The starting design is a nanobody (VHH) that sits against a largely helical face of a DUF2240 domain-containing protein from Thermococcus. Nothing here was measured: every structure and every effect on binding is a computed prediction.

Target: MHPIKRAVEYKGSIEFTRSELVGILAFSLRLMDVKSAKELIAKSLEEGLLEEKGGLLVVNKALLSEEEAGEDFFNEMVSYIAEALGWEREEVIEGIKSLRERYGDLDERVLVYLLGMDKGVDMSRFRDRLEL

Starting design: QVQLVETGGGLVQPGGSLRLSCTASGFTFSDYFMNWVRQAPGKGLEWLSLILSGGNGASYADSVKGRFTISRDNAKNTLYLQMNSLQPDDTAVYFCARQDLGLLVELDPEYYHWGQGTQVTVSS

The two are predicted to dock like this:
Amino acid sequence: MHPIKRAVEYKGSIEFTRSELVGILAFSLRLMDVKSAKELIAKSLEEGLLEEKGGLLVVNKALLSEEEAGEDFFNEMVSYIAEALGWEREEVIEGIKSLRERYGDLDERVLVYLLGMDKGVDMSRFRDRLEL
Amino acid sequence: QVQLVETGGGLVQPGGSLRLSCTASGFTFSDYFMNWVRQAPGKGLEWLSLILSGGNGASYADSVKGRFTISRDNAKNTLYLQMNSLQPDDTAVYFCARQDLGLLVELDPEYYHWGQGTQVTVSS
């Protein structure tokens, strides 16, 4: 589950002060350290997942749903490859890391697709959802 | 049968530009990822770039990033490589390659269909 979604569920609101959101992520939920929480907030502001309004950080719920759906799809492909090859999830993740050295400009989900192809796994079921 | 034919090579001065073309036939071009690979005199194969089947994403080797641009026209079954700021070290035979099976870090010729190549020579 996306950390920002975890924070929304914890508080019961889509509005946070910066210090409150850092405190929820790092101390209340213990999902990450303070440095990582600040980096996530900065990245989320850059992407529009968080918007600054009246001194508050406000979550874009539609974009949050899209990012979570993308993460779910990534994990679906990883599990499919792991099952097809008899691999641990960690072995699939390490394979993706190796591909990132050459293909790091590509979307992470495309890298998972490429790994499956590289290992002879039939990845055709995922082509349409990747818009390939 | 699968055919890939590269054109557009030639002699160019340092700092110059060339555009390579690769015409594909014998398969559904838009179903495949495509690559450019080169081989400098007396050296092994060097992967340069990959483009996704719809043209909606590409990746480049560090050695050519910012200078070379891969593109494709699926209606014309043609792959392109725009090469700018060419240097003598870019002298090589350039191959168009269809991705069949693997994208192994090491290029294994068995997993790709290759064109005949086109010579690019960069010299004063």

Numbering runs sequentially along each chain rather than by an antibody scheme, and residues are the binder's unless marked as the target's.

In CDR1, Phe33 lies against target Tyr113, Leu114, Met117 and Leu132. Framework Trp47 joins CDR2's Leu50 and Ser59 around target Tyr103, while the CDR3 backbone hydrogen-bonds to target Arg102 and Asp118. Each mutant is built from and compared with the working design, the best so far.

## Mutant 1

Problem: Evaluate the effect of L52M/G54R on affinity.

Solution: Predicted affinity increases, and this becomes the working design. Met52 keeps leucine's contacts with target Val110 and Leu132 and adds target Leu106. Where Gly54 had no steady partner, Arg54 lies along target Glu131 and Leu132, hydrogen-bonding to the latter's backbone. The extra reach of either side chain could be responsible.

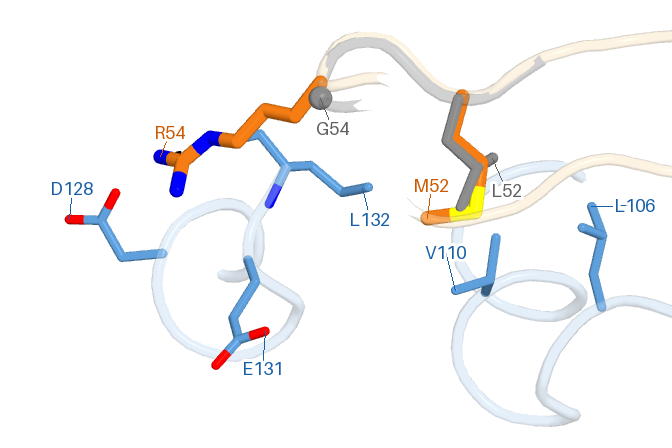
L52M/G54R, with old side chains in gray, new ones in orange, and target residues including Leu106, Val110, Glu131 and Leu132 in blue. Only one of the repeated predictions is pictured each time, with dashes for its possible hydrogen bonds; a bond that most other predictions lack is treated as absent in the text.

## Mutant 2

Problem: Should we expect A58I/L104G to bind worse than the working design?

Solution: Yes, it is predicted to bind worse. Position 58 stays peripheral. Leu104 nestled among target Leu99, Tyr103, Leu114 and Asp118, and glycine gives up that packing along with the backbone hydrogen bonds. The leucine probably both fills a hollow and steadies the loop.

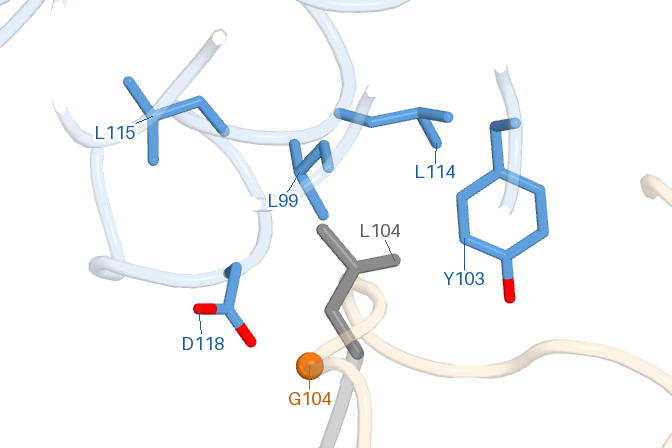
L104G beside target Leu99, Tyr103, Leu114 and Asp118.

## Mutant 3

Problem: Would M52L/L103H/V105L bind less well than the working design?

Solution: No, it is predicted to bind better, and all three changes carry forward. Leu52 reaches the same partners as methionine, and His103 keeps the backbone bond to target Asp118. Leu105 trades valine's backbone bond to target Arg102 for packing against target Ser98, Leu99 and Arg102. Phe33, Gly102 and Leu104 also engage target Met117. These gains plausibly outweigh some packing lost elsewhere.

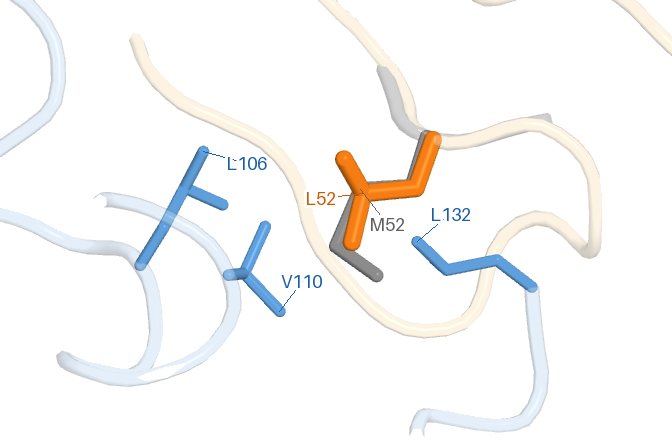
M52L among target Leu106, Val110 and Leu132.

## Mutant 4

Problem: Evaluate the effect of R54N/L101G on affinity.

Solution: No discernible effect is predicted, so the working design stands. Asn54 loses arginine's packing but still bonds to the backbone of target Glu131, although Asn56 no longer does. Gly101 only grazes target Met117, which leucine covered, and Gly102 loses its bond there. New contact between Leu104 and target Tyr103 may compensate.

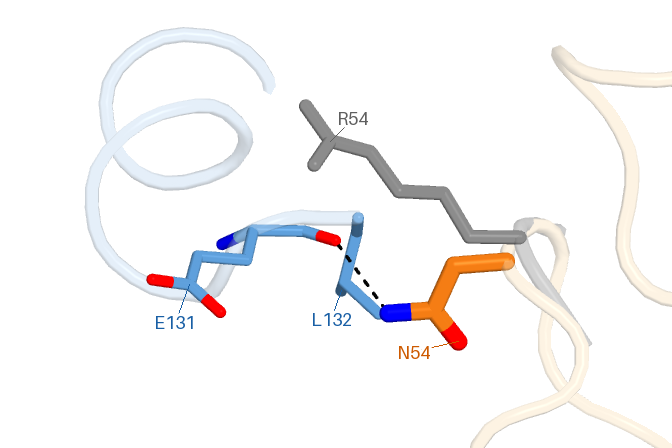
R54N next to target Glu131 and Leu132.

## Mutant 5

Problem: Is S53Q/R54L likely to bind worse than the working design?

Solution: Yes, modelled binding is weaker. Ser53 hydrogen-bonded to target Arg127, whereas the longer glutamine bonds to target Tyr113. Leu54 touches target Leu132 but cannot supply arginine's hydrogen bond. Phe33 loses target Tyr113 and Met117, a disturbance that a new salt bridge from Asp31 to target Arg127 apparently cannot offset.

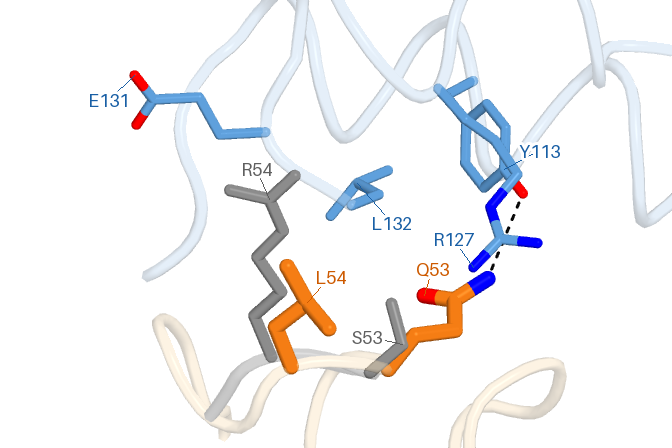
S53Q/R54L with target Tyr113, Arg127, Glu131 and Leu132.

## Mutant 6

Problem: Would F33Y/L101F/G102L bind less well than the working design?

Solution: Yes, less well, by prediction. Of phenylalanine's partners, Tyr33 retains only target Leu114, perhaps because its hydroxyl suits this greasy patch poorly. Phe101 loses leucine's contact with target Met117, and Leu102 replaces glycine's backbone bond to that residue with packing. Any of these could contribute.

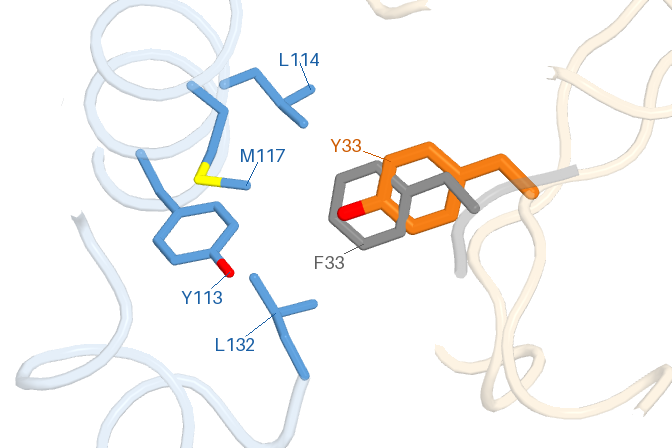
F33Y facing target Tyr113, Leu114, Met117 and Leu132.

## Mutant 7

Problem: Evaluate the effect of S30R/D31K/L101F on affinity.

Solution: Computed affinity is about the same, and the changes are not kept. Position 30 goes from marginal contact to nothing steady, and Phe101 meets target Gly120 instead of Met117. Residue 31 still holds target Arg127 through its own backbone, which may explain why reversing its charge is tolerated.

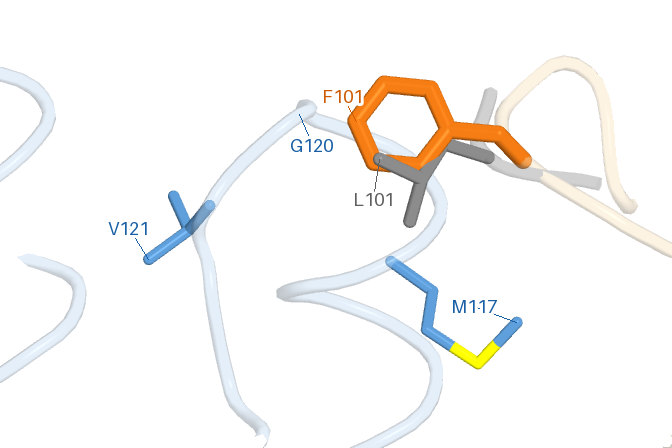
L101F near target Met117, Gly120 and Val121.

## Mutant 8

Problem: Should we expect D31S/L101N to bind worse than the working design?

Solution: No, it is predicted to bind better, and it becomes the working design. Ser31 keeps the backbone bond to target Arg127, while Asn101 merely brushes target Met117, where leucine rested. The contacts do not explain the gain.

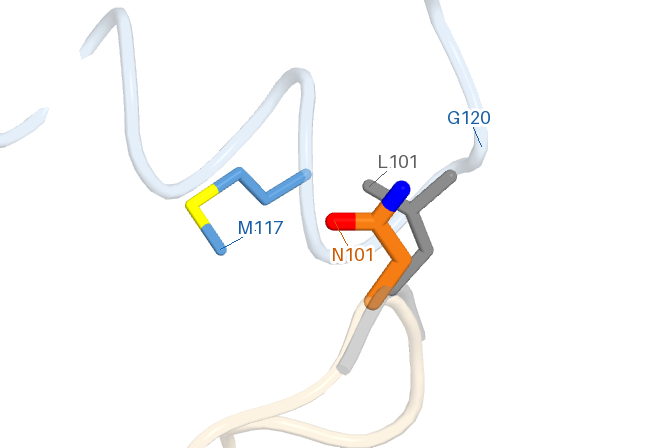
L101N beside target Met117 and Gly120.

## Mutant 9

Problem: Would F33W/R54T/S59M bind less well than the working design?

Solution: Yes, predicted binding is far weaker. The mutant cannot be placed reliably, so its contacts are unknown. Tryptophan may overfill the Phe33 site, threonine lacks arginine's reach, and methionine has no hydroxyl to bond to the backbone of target Arg102 as Ser59 did.

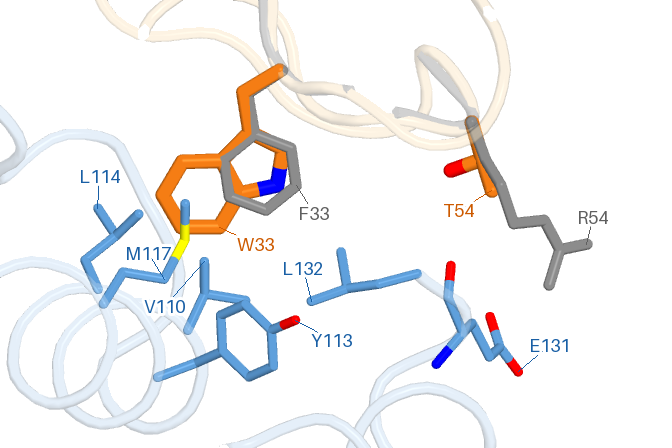
F33W/R54T laid onto the earlier design's pose, near target Tyr113, Leu114, Met117, Glu131 and Leu132.

## Mutant 10

Problem: Evaluate the effect of F33H/R54G/L104T on affinity.

Solution: Predicted affinity falls sharply. His33 only skims target Leu114, and Gly54 lets go of target Glu131 and Leu132. Thr104 adds a hydrogen bond to target Asp118 but loses leucine's packing against target Tyr103, Leu114 and Met117. A polar bond seems a poor exchange for so much nonpolar contact.

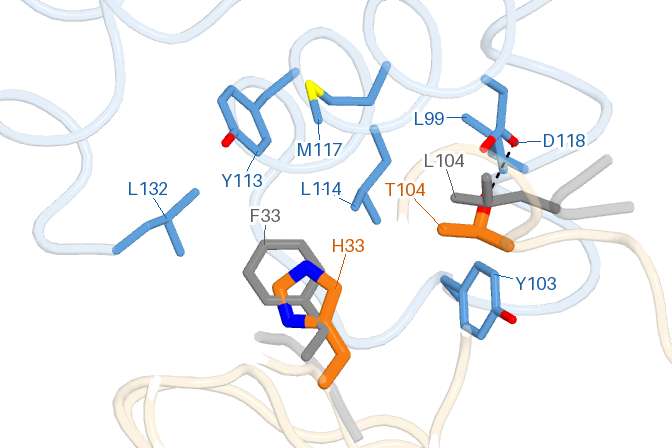
F33H/L104T amid target Tyr103, Tyr113, Leu114, Met117 and Asp118.

## Mutant 11

Problem: Is R54N/H103L/L104P likely to bind worse than the working design?

Solution: Yes, it is predicted to bind much worse. Asn54 bonds to target Glu131 as in mutant 4, and Leu103 keeps its backbone bond to target Asp118. Suspicion therefore falls mainly on Pro104, which is rigid and lacks a backbone NH. It loses leucine's bonds to target Tyr103 and Asp118 and most of its packing.

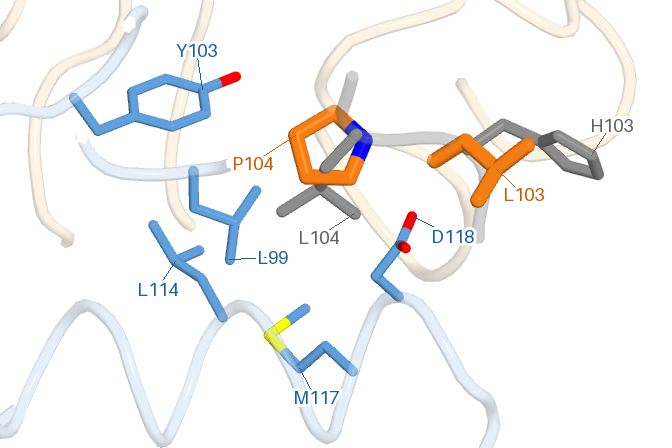
H103L/L104P with target Tyr103, Leu114, Met117 and Asp118.

## Mutant 12

Problem: Would G102L/L105P/E106I bind less well than the working design?

Solution: Yes, weaker binding is expected. Leu102 gains packing but forfeits glycine's backbone bond to target Met117. Pro105 leaves target Ser98 and Leu99, and position 106 has little contact either way. Leu104 also loses its backbone bonds to target Arg102 and Tyr103, suggesting a reshaped loop.

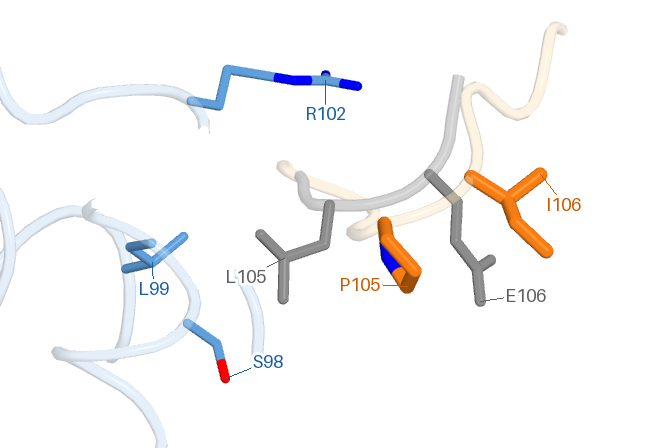
L105P/E106I near target Ser98, Leu99 and Arg102.

## Mutant 13

Problem: Evaluate the effect of N56D/H103L on affinity.

Solution: Modelled affinity decreases. Asn56 bonded to the backbone of target Glu131, but aspartate finds no steady partner, perhaps because it lacks the amide donor and brings like charges together. Leu103 loses histidine's backbone bond to target Asp118, although leucine held it in other designs.

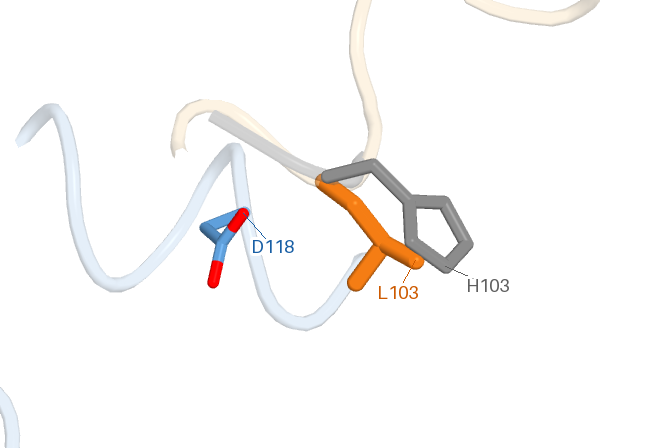
H103L next to target Asp118.

## Mutant 14

Problem: Should we expect L50D/R54K to bind worse than the working design?

Solution: Yes, far worse by prediction, and no trustworthy arrangement emerges. Leu50 lay against target Tyr103, where burying a charged aspartate is probably costly. Lysine retains the charge of Arg54 and looks milder, but its share cannot be separated.

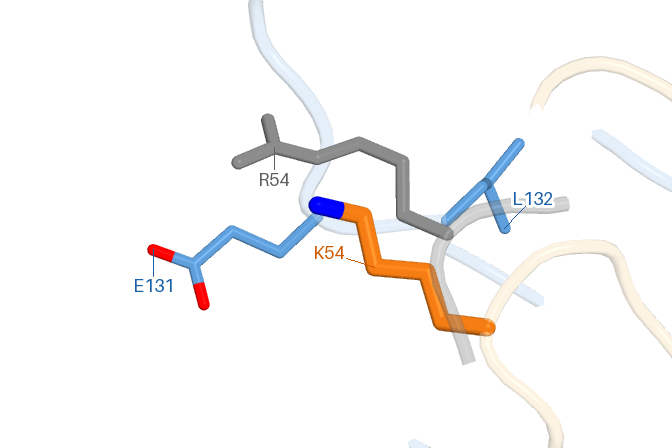
R54K beside target Glu131 and Leu132.

## Mutant 15

Problem: Would S53D/S59N bind less well than the working design?

Solution: Yes, computed binding is much weaker, with the placement too uncertain to read contacts. Ser53 bonded to target Arg127, and Ser59 to the backbone of target Arg102. Aspartate might seem a natural partner for arginine, but these sites may have room only for a small side chain.

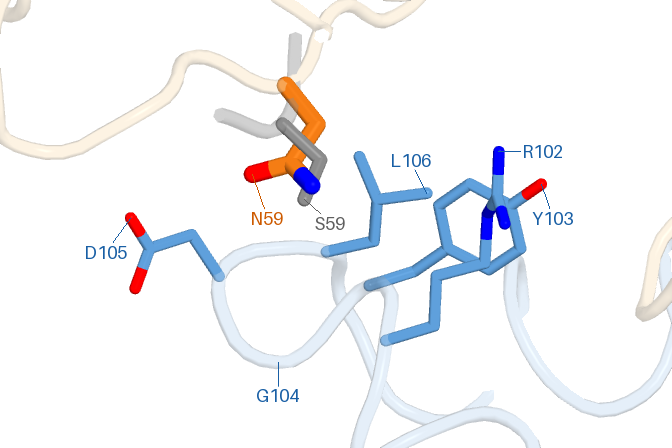
S59N along target Arg102 to Leu106.

## Mutant 16

Problem: Evaluate the effect of L52F/R54W on affinity.

Solution: Predicted affinity drops steeply. Phe52 exchanges target Leu132 for Leu114, and Trp54 moves from target Glu131 and Leu132 to target Tyr113 and Arg127. Phe33 loses target Tyr113 and Leu132, and Ser31 its bond to target Arg127. The large rings appear to displace their neighbours and loosen the hold on the target's tail.

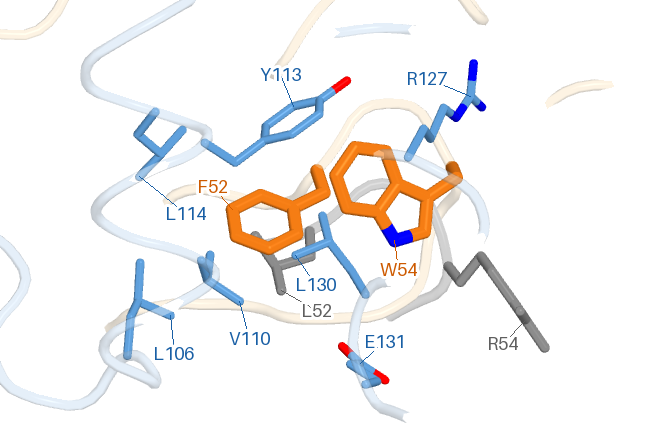
L52F/R54W among target Leu106, Val110, Tyr113, Leu114 and Arg127.

## What this target wants

The best design is mutant 8, which carries D31S/G54R/L101N/L103H/V105L relative to the start. It is predicted to bind far better than the starting design, with moderate confidence in the modelled interface.

Final design: QVQLVETGGGLVQPGGSLRLSCTASGFTFSSYFMNWVRQAPGKGLEWLSLILSRGNGASYADSVKGRFTISRDNAKNTLYLQMNSLQPDDTAVYFCARQDNGHLLELDPEYYHWGQGTQVTVSS

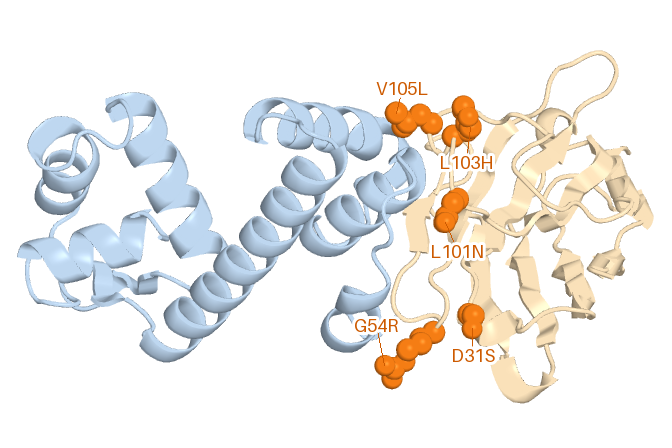
The final complex, with the target pale blue, the binder pale orange, and side chains that differ from the start as orange spheres.

Because every mutant combines changes, preferences at single positions are inferences. The predictions favor a closely fitted nonpolar core: Phe33 and Leu104 against the target helix bearing Leu114 and Met117, Trp47 and Leu50 on target Tyr103, Leu52 by target Val110 and Leu132, and Leu105 on target Ser98 and Leu99.

Around that core, they favor small hydrogen-bonding serines at 53 and 59, with Arg54 and Asn56 holding the target's tail. Gly102, His103 and Leu104 present the CDR3 backbone for hydrogen bonding. Lys65 forms a salt bridge with target Asp105 but, like Trp47, was never varied. Positions 30, 31 and 101 appear more forgiving.

The predictions disfavor larger or more polar rings at 33, charge at 50 or 56, paired aromatics at 52 and 54, longer side chains at 53 and 59, and CDR3 changes that remove Leu104 or introduce proline.